# Designing an antibody Fv against a bacterial TusA family sulfurtransferase

A protein surface that mixes acidic, basic and nonpolar side chains poses a chemical problem: a binder must cover the nonpolar parts while compensating the charges it removes from water. The site considered here, on a bacterial sulfurtransferase of the TusA family, spreads such a mixture across helix, strand and loop.

Target sequence: MKPKADHYLDLRGIIPPISLLKVTQMFREMKPNEILEILGRDPDTRTDMFKILPDFAYDLIVMEEMEQDASYRVQVKKRTDIRNK

Starting Fv: VH: DVQLQESGPSLVKPSQTLSLTCSVTGDSVTRDDWSWIRKFPGNRLEYMGYVSTDGSTNYNPSLKSRISITRDTSKNQYYLDLNSVTTEDTATYYCANRNGNYWGQGTLVTVSA VL: DIVLTQSPATLSVTPGNSVSLSCRASQSIGQLLHWYQQKSHESPRLLIKYADDRESGIPSRFRGRGRGTRFRLSINSVETEDFGMYFCQQVSKLIPTFGGGTKLEIK

Predicted complex (target, then binder):
């Protein structure tokens, strides 16, 4: 059973610059221990999310692809003790 | 400066549990995700699993019933336990952070009667 | 499972020449692929993150490219310190997998 998320972003049909802005804004506003679920279809946007989110700031909980339409589902959990650098 | 060092036995008998320790210096074991990776004879690498900062674990499905990764925050160490080993578990075992930018030196574990 | 196929298995090169190593994924992984180097008697060393993002401290002669299912690692003007094994790794799943490796050896 996959954990329920506290926040949801559906990025399917949203252009990449707006998608990345939505992800970074949501992640910044999240409280520690909250989970963000992201549903998308563009594999380049998925890569770009992992390039721009600070890798020390989240735990990766879910990373799945749906065979039917090649969409992806990602869950990240914001860490409580964030190391800078 | 983050440094990792594996320790444990170099020889384990079949059916026993392989137990390894990774000592972490330069950062708290609670501030990153920590993994075990092994390299078989013939240069095949296998990602075994990791423990996240919140203590949750993710294991390679091929090992899921045999593997346990734990940590001890007071000693700043994390551990691999692999149950019911066979000669096919002979490999060099590495500790590393999940992102792969810090690695231990590796330790060869031979499983032999 | 995602299978990564690296080719060639062995690549012989004279120092000073340039080489290109191939990694192919059994399904599209976007750019969620890393490259590692492992020299004899050393631990793996992260070279390239996310197909094309060179890790800090890695010389500029190493460059990664690719997306989807086809990826390449280029080494311009190979130096004697570059010989060893090279592995690609997919990170599109929680548990990564590695390719079988390419051995770069002196010609």
């Amino acid at each position: 059973m996959k954990p329920k998320a506290d926040h949801y972003l559906d990025l399917r049909g949203i252009i990449p610059p707006i998608s990345l802005l939505k992800v970074t804004q949501m992640f910044r506003e999240m409280k520690p221990n909250e989970i963000l679920e992201i549903l998308g279809r563009d594999p380049d946007t998925r890569t770009d999310m992992f390039k721009i989110l600070p890798d020390f700031a989240y735990d990766l909980i879910v990373m799945e692809e749906m065979e039917q339409d090649a969409s992806y589902r990602v869950q990240v959990k914001k860490r409580t003790d964030i190391r800078n650098k | 400066d983050v440094q990792l060092q594996e320790s444990g036995p170099s020889l384990v008998k079949p059916s026993q549990t392989l137990s390894l320790t990774c000592s972490v210096t330069g950062d708290s074991v609670t501030r990153d995700d920590w993994s075990w990776i092994r390299k078989f004879p013939g240069n095949r690498l296998e990602y075994m699993g990791y423990v996240s900062t919140d203590g949750s674990t993710n294991y390679n499905p091929s090992l899921k019933s045999r593997i346990s990764i734990t940590r001890d925050t007071s000693k700043n160490q994390y551990y691999l336990d692999l149950n019911s080993v066979t000669t096919e578990d002979t490999a060099t075992y590495y500790c590393a952070n999940r992102n792969g930018n810090y690695w231990g030196q590796g330790t060869l574990v031979t499983v032999s009667a | 499972d995602i299978v990564l196929t690296q080719s060639p298995a062995t690549l012989s090169v004279t120092p000073g020449n340039s080489v290109s190593l191939s990694c192919r994924a059994s399904q599209s992984i976007g750019q969620l692929l890393h490259w590692y180097q492992q020299k004899s008697h050393e631990s793996p060393r992260l070279l390239i993150k996310y197909a094309d993002d060179r890790e800090s401290g890695i010389p500029s002669r190493f460059r990664g490219r690719g997306r989807g299912t086809r990826f390449r690692l280029s080494i311009n003007s190979v130096e004697t310190e570059d010989f060893g094994m090279y592995f690609c790794q997919q990170v599109s799943k929680l548990i990564p997998t590695f390719g079988g490796g390419t051995k770069l050896e002196i010609k």

HC and LC denote the binder's heavy and light chains, and numbering is sequential along each chain instead of following an antibody scheme. Every structure and binding outcome here comes from computation, and none from measurement.

In the starting model, the LC meets the target helix around Thr47 and the strand from Leu60 to Val62. The HC faces a charged region that includes target Asp55, Asp59, Arg79 and Arg83. Each design makes one substitution in the best design so far.

## 1. LC I29F

LC I29F, in CDR-L1, is favored by the calculation over the starting design. LC Ile29 only grazes target Arg46, whereas Phe29 forms a hydrogen bond to it through its own backbone. Since the ring does not make this bond, it may act indirectly by adjusting the position of the loop. The substitution is carried forward.

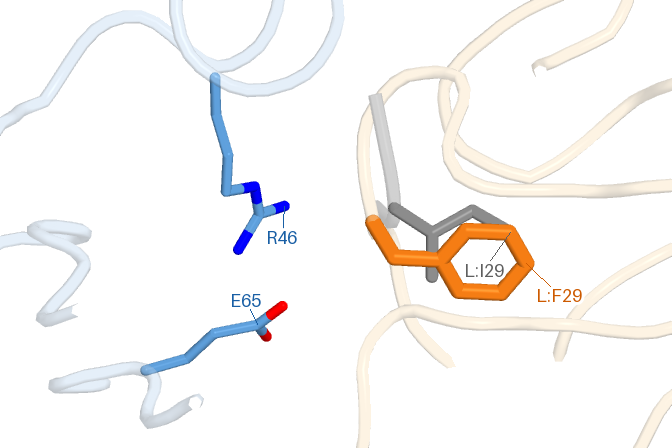
LC I29F is shown with target Arg46 and Glu65, with the old side chain in gray, the new one in orange and target residues in blue. The close-ups each come from a single predicted structure, whose polar contacts are dashed; the text follows the consensus of the predictions, so the two can differ.

## 2. HC R98V

Predicted binding is much weaker with HC R98V, in CDR-H3. HC Arg98 lies near target Arg79, so valine removes a potential repulsion, yet the variant cannot be placed reliably on the target. The contacts do not explain this loss, although a β-branched residue might distort the loop. Arginine stays.

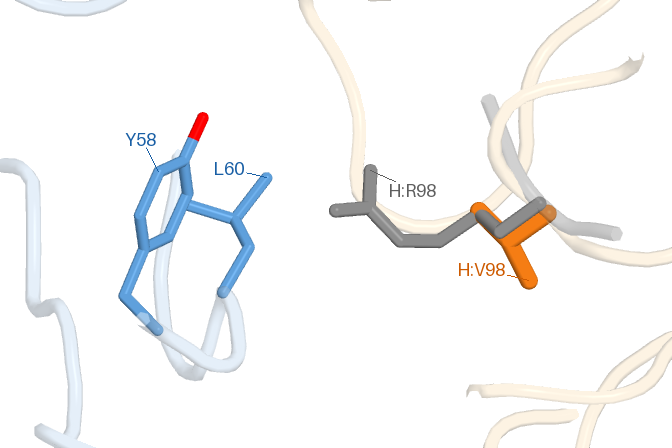
HC R98V is shown with target Tyr58 and Leu60.

## 3. HC Y50I

The calculation disfavors HC Y50I, in CDR-H2. HC Tyr50 makes only marginal contact with target Leu60, and isoleucine makes no consistent contact. A salt bridge between HC Asp32 and target Arg79 also disappears, suggesting that the aromatic ring helps to position neighboring binder residues. Tyrosine is retained.

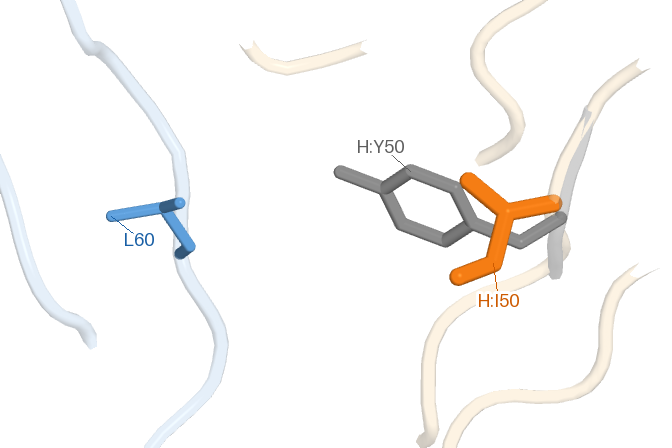
HC Y50I appears beside target Leu60.

## 4. LC L94F

LC L94F, in CDR-L3, is strongly disfavored by the calculation and is discarded. LC Leu94 rests against target Leu60, Ile61 and Met63, a hydrophobic stretch of strand. With phenylalanine, no dependable binding arrangement emerges. Both side chains are nonpolar, so the likely difficulty is fitting a larger, rigid ring into the space that leucine occupies.

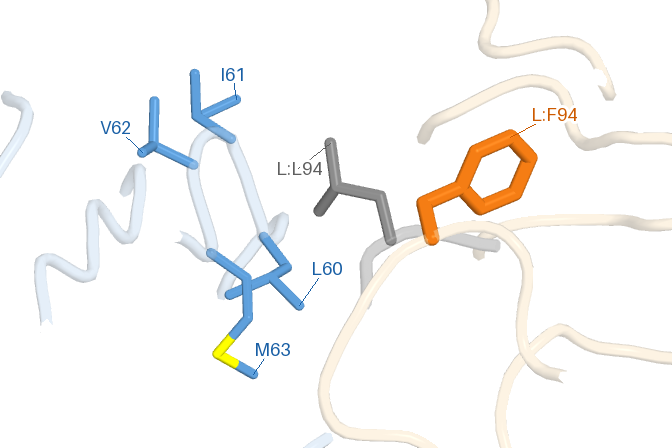
LC L94F is overlaid on the earlier design's pose, with target Leu60, Ile61, Val62 and Met63.

## 5. HC S52K

With HC S52K, in CDR-H2, predicted binding is essentially unchanged. Lysine packs against target Asp59, which serine scarcely reaches, and the backbone of HC Asp54 gains a hydrogen bond to the same residue. The lysine forms no salt bridge, however, and the cost of restraining and desolvating it may cancel the added contact. Serine is kept.

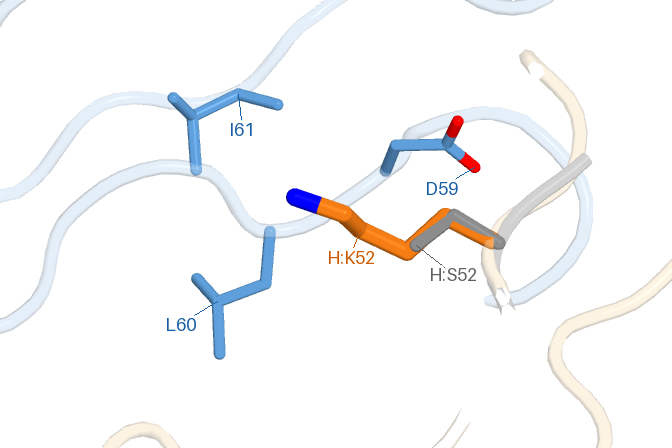
HC S52K is shown with target Asp59, Leu60 and Ile61.

## 6. LC S92G

LC S92G, in CDR-L3, weakens predicted binding and is set aside. LC Ser92 brushes target Met63, and glycine has similarly faint contact with target Arg46 and Met63. These contacts offer little explanation. One possibility is that glycine loosens the loop that presents LC Leu94.

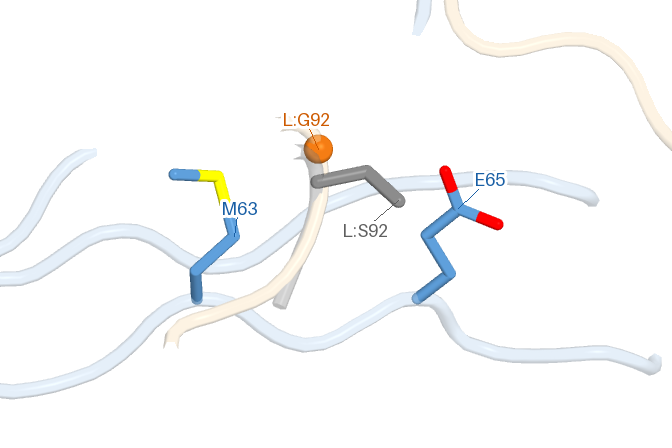
LC S92G is drawn with target Met63 and Glu65.

## 7. HC N99S

HC N99S, in CDR-H3, is disfavored by the calculation. HC Asn99 packs against target Asp55 and forms a hydrogen bond to it, while serine hardly reaches that residue. A hydroxyl can also donate a hydrogen bond, but on this shorter side chain it is probably too distant. Asparagine remains.

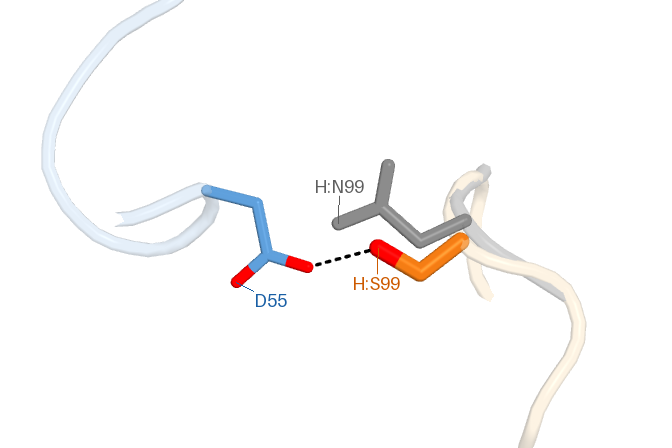
HC N99S is shown beside target Asp55.

## 8. HC D27N

Predicted binding is weaker after HC D27N, in CDR-H1. HC Asp27 lies against target Arg83 in a salt bridge, whereas asparagine keeps only a glancing contact. Because the two side chains are nearly the same size, the comparison points to the negative charge as the useful property. Aspartate is retained.

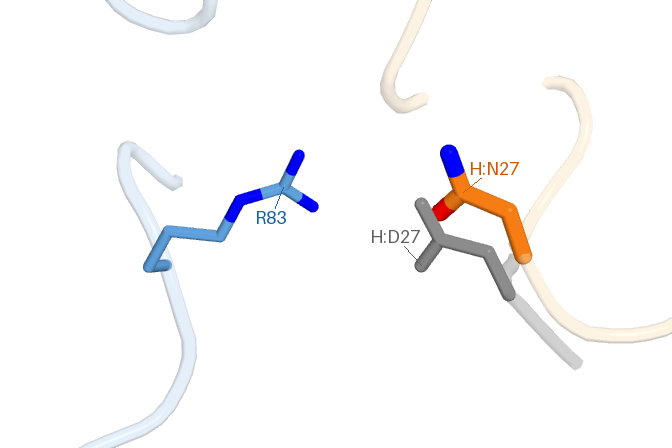
HC D27N appears with target Arg83.

## 9. LC Y50V

The calculation strongly disfavors LC Y50V, in CDR-L2, and it is not adopted. LC Tyr50 lies across Thr47, Phe50 and Lys51 of the target helix, but the valine variant has no well-defined placement on the target. Valine is hydrophobic, yet it presumably lacks the reach and broad face needed to cover this surface.

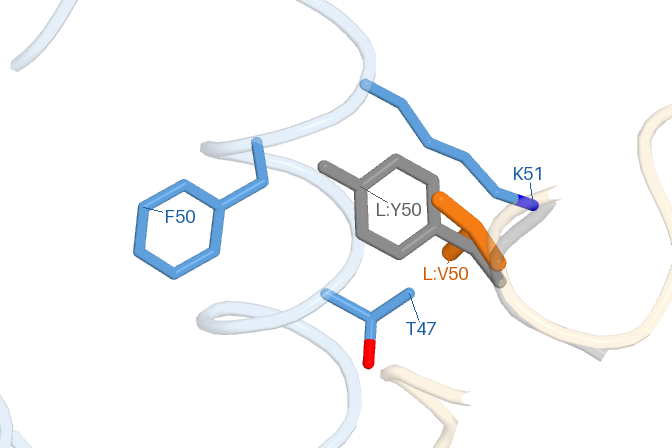
LC Y50V is superimposed on the earlier design's pose, with target Thr47, Phe50 and Lys51.

## 10. LC Y50H

LC Y50H makes predicted binding much weaker. Histidine preserves the packing with target Phe50 and Lys51 but loses that with Thr47. Elsewhere, LC Gln31 gains a hydrogen bond to target Lys51 and LC Leu32 meets target Phe50, while LC Leu94 loses its packing against target Met63. Together with the valine result, this suggests that the site needs the size of tyrosine, which a smaller, more polar ring cannot supply. Tyrosine stays.

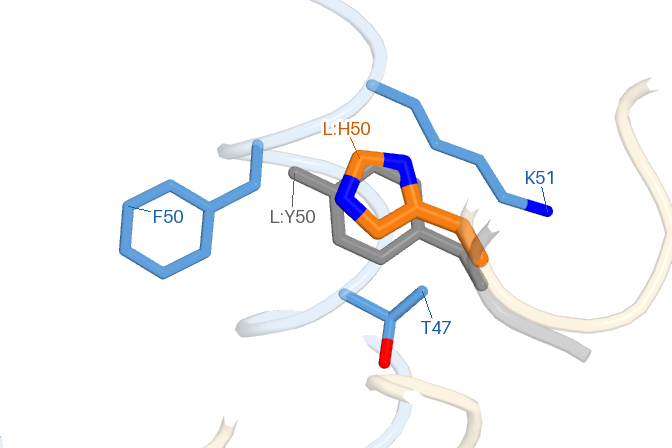
LC Y50H is shown with target Thr47, Phe50 and Lys51.

## 11. LC G30Y

LC G30Y, in CDR-L1, is heavily disfavored by the calculation. LC Gly30 lightly touches target Pro43 and Arg46, and with tyrosine the complex can no longer be modelled with confidence. There may be no room for a ring beside the helix, or the loop may need backbone angles that only glycine readily adopts. Glycine is kept.

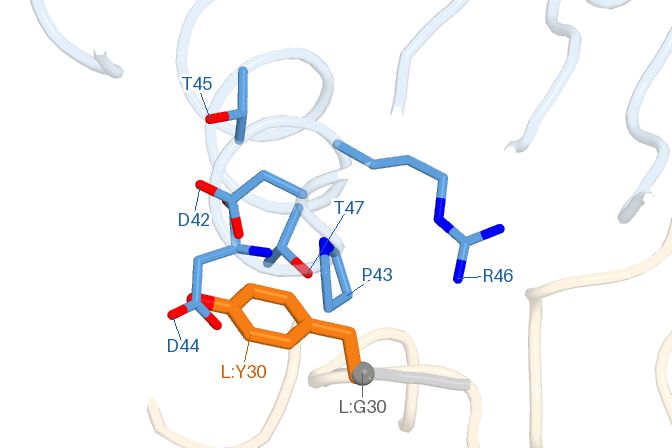
LC G30Y is laid onto the earlier design's pose, with target residues Asp42 through Thr47.

## 12. HC D33K

The charge reversal HC D33K, in CDR-H1, leaves predicted binding about the same. HC Asp33 forms a salt bridge with target Arg79 but sits near the like charge of target Asp59. Lysine instead pairs with target Asp55 and hydrogen-bonds to the target backbone at Asp55 and Tyr58, and HC Ser52 now packs against target Asp59.

There are also costs. HC Arg31 loses its packing and salt bridge with target Asp81 and lies near target Arg79. HC Asp32 loses its bridge to that arginine and lies near target Asp55. The gains and losses appear to cancel, and the substitution is not kept.

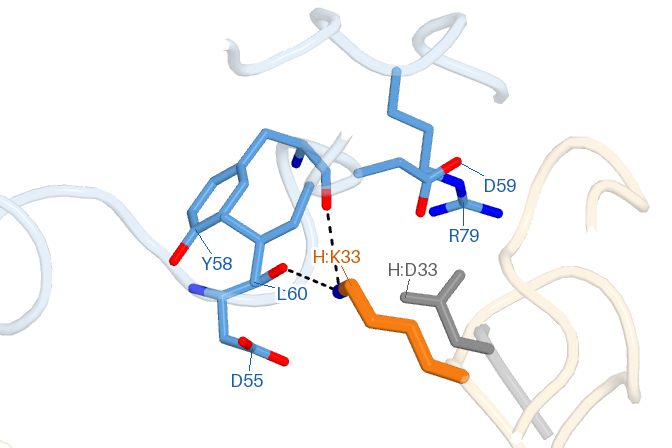
HC D33K is drawn with target Asp55, Tyr58, Asp59, Leu60 and Arg79.

## 13. HC N99G

Weaker predicted binding follows from HC N99G, in CDR-H3. Glycine has no persistent contact with the target, so the hydrogen bond and packing between HC Asn99 and target Asp55 are gone. As with serine, the likely cause is insufficient reach, and asparagine stays.

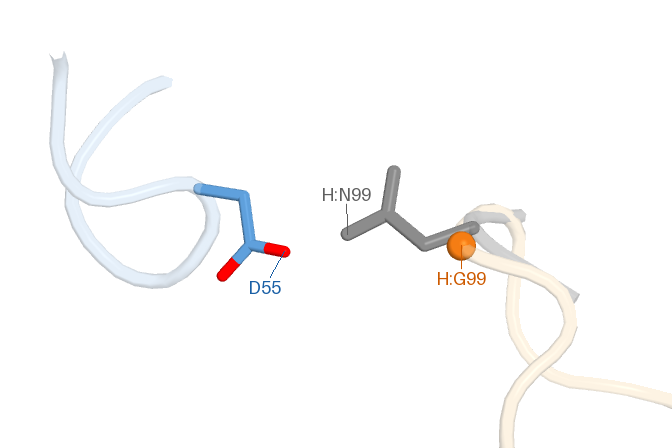
HC N99G is shown with target Asp55.

## 14. HC R31Q

HC R31Q, in CDR-H1, is disfavored by the calculation and is dropped. HC Arg31 packs against target Asp81 and forms a salt bridge with it. Glutamine instead lies against target Arg83, hydrogen-bonding to it through its own backbone. The bridge from HC Asp32 to target Arg79 is lost too, as is the packing of LC Leu94 against target Met63. The new contacts apparently cannot repay these losses.

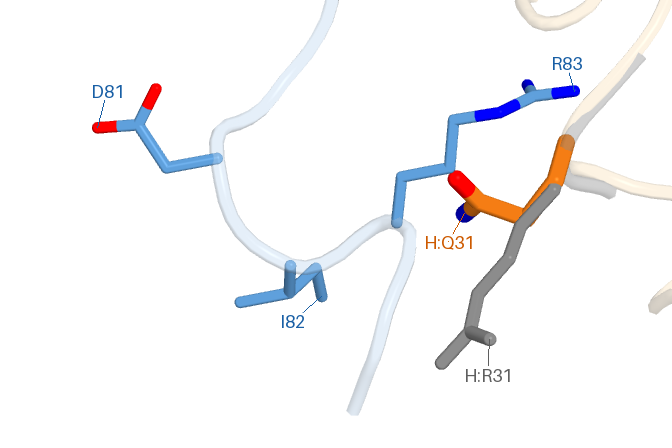
HC R31Q appears with target Asp81, Ile82 and Arg83.

## 15. HC D33Q

Predicted binding is stronger with HC D33Q, in CDR-H1. Glutamine gives up the aspartate's salt bridge with target Arg79, but packs against target Asp59 and hydrogen-bonds to the backbone of target Leu60. HC Asp54 no longer lies close to the like charge of target Asp59, HC Asn99 shifts its hydrogen bond to the backbone of target Asp55, and LC Leu32 gains packing with target Phe50.

With both an acid and a base nearby on the target, a neutral amide plausibly avoids the conflicts that either aspartate or lysine brings. This becomes the best design so far.

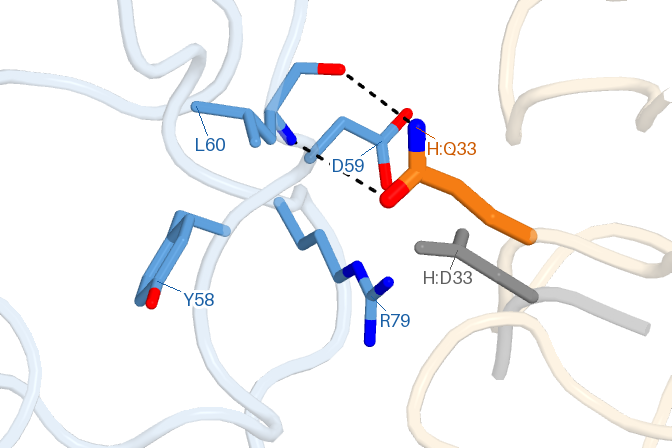
HC D33Q is shown with target Tyr58, Asp59, Leu60 and Arg79.

## 16. LC K93R

The calculation is indifferent to LC K93R, in CDR-L3. LC Lys93 only skims target Met63, whereas arginine forms a salt bridge with target Glu65. The bridge between HC Asp27 and target Arg83, seen in earlier models, also reappears. Ion pairs may add little when water competes for both partners, which could account for the result. Lysine is retained.

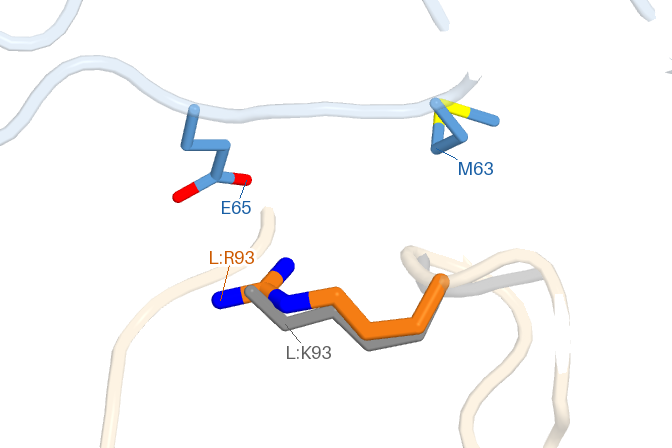
LC K93R is drawn with target Met63 and Glu65.

## 17. HC N101F

HC N101F, in CDR-H3, is favored by the calculation. HC Asn101 has no stable target contact, but phenylalanine packs against target Asp55, Phe56 and Lys85. HC Asp27 gains packing and a salt bridge with target Arg83, and HC Asp32 also pairs with that arginine, while LC Leu32 loses its packing with target Phe50. The ring probably helps by covering surface that asparagine leaves unused. The substitution is carried forward.

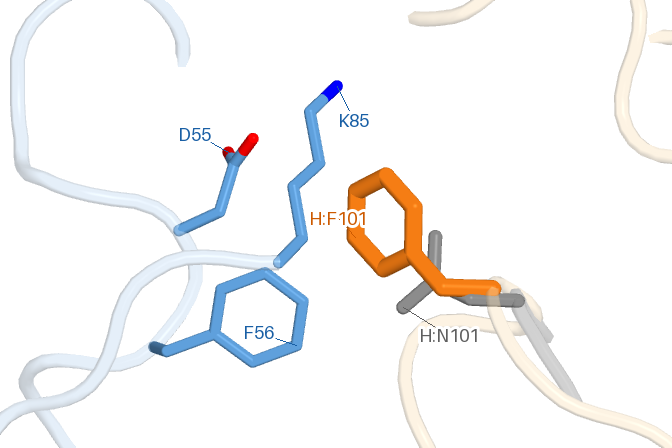
HC N101F is shown with target Asp55, Phe56 and Lys85.

## The resulting design

The best design overall combines LC I29F with HC D33Q+N101F. Its predicted binding is much stronger than that of the starting Fv, and its interface is modelled with confidence.

Final sequence: VH: DVQLQESGPSLVKPSQTLSLTCSVTGDSVTRDQWSWIRKFPGNRLEYMGYVSTDGSTNYNPSLKSRISITRDTSKNQYYLDLNSVTTEDTATYYCANRNGFYWGQGTLVTVSA VL: DIVLTQSPATLSVTPGNSVSLSCRASQSFGQLLHWYQQKSHESPRLLIKYADDRESGIPSRFRGRGRGTRFRLSINSVETEDFGMYFCQQVSKLIPTFGGGTKLEIK

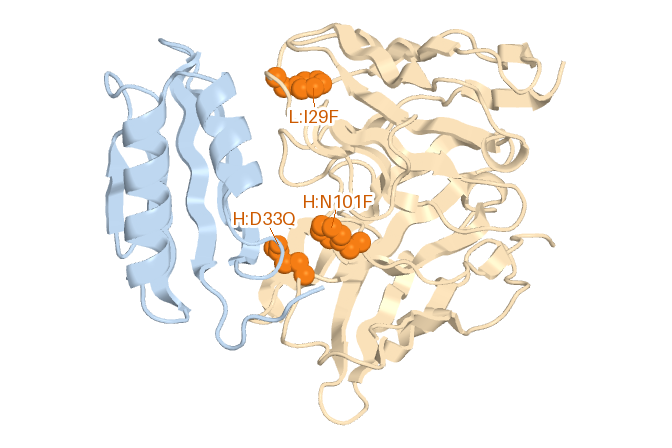
The whole final complex is shown with the target in pale blue, the binder in pale orange and the side chains from LC I29F and HC D33Q+N101F as orange spheres.

## What this target wants from a binder

On the LC, the predictions favor closely fitted packing: tyrosine at position 50 against the target helix and leucine at 94 against the hydrophobic strand. They also prefer LC Phe29, Gly30 and Ser92, perhaps for their effects on loop shape. LC Asp52 and Arg67 form modelled salt bridges with target Lys51 and Asp44, respectively, although no substitution tests their value.

On the HC, the predictions favor Asp27 opposite target Arg83 and Arg31 opposite target Asp81. Neutral amides suit position 33, where glutamine meets target Asp59 and Leu60, and position 99, where asparagine reaches target Asp55. An aromatic ring at 101 adds packing around target Phe56. HC Tyr50 and Arg98 are also preferred to the replacements tried, and the arginine packs against target Leu60 in the final model.

The predictions argue against adding bulky rings at LC 30 or 94, shrinking LC Tyr50, HC Arg98 or HC Asn99, and neutralizing HC Asp27 or Arg31. Extra contacts from basic side chains at HC 33, HC 52 or LC 93 bring no clear predicted gain, so each new contact must be weighed against its cost to the rest of the interface.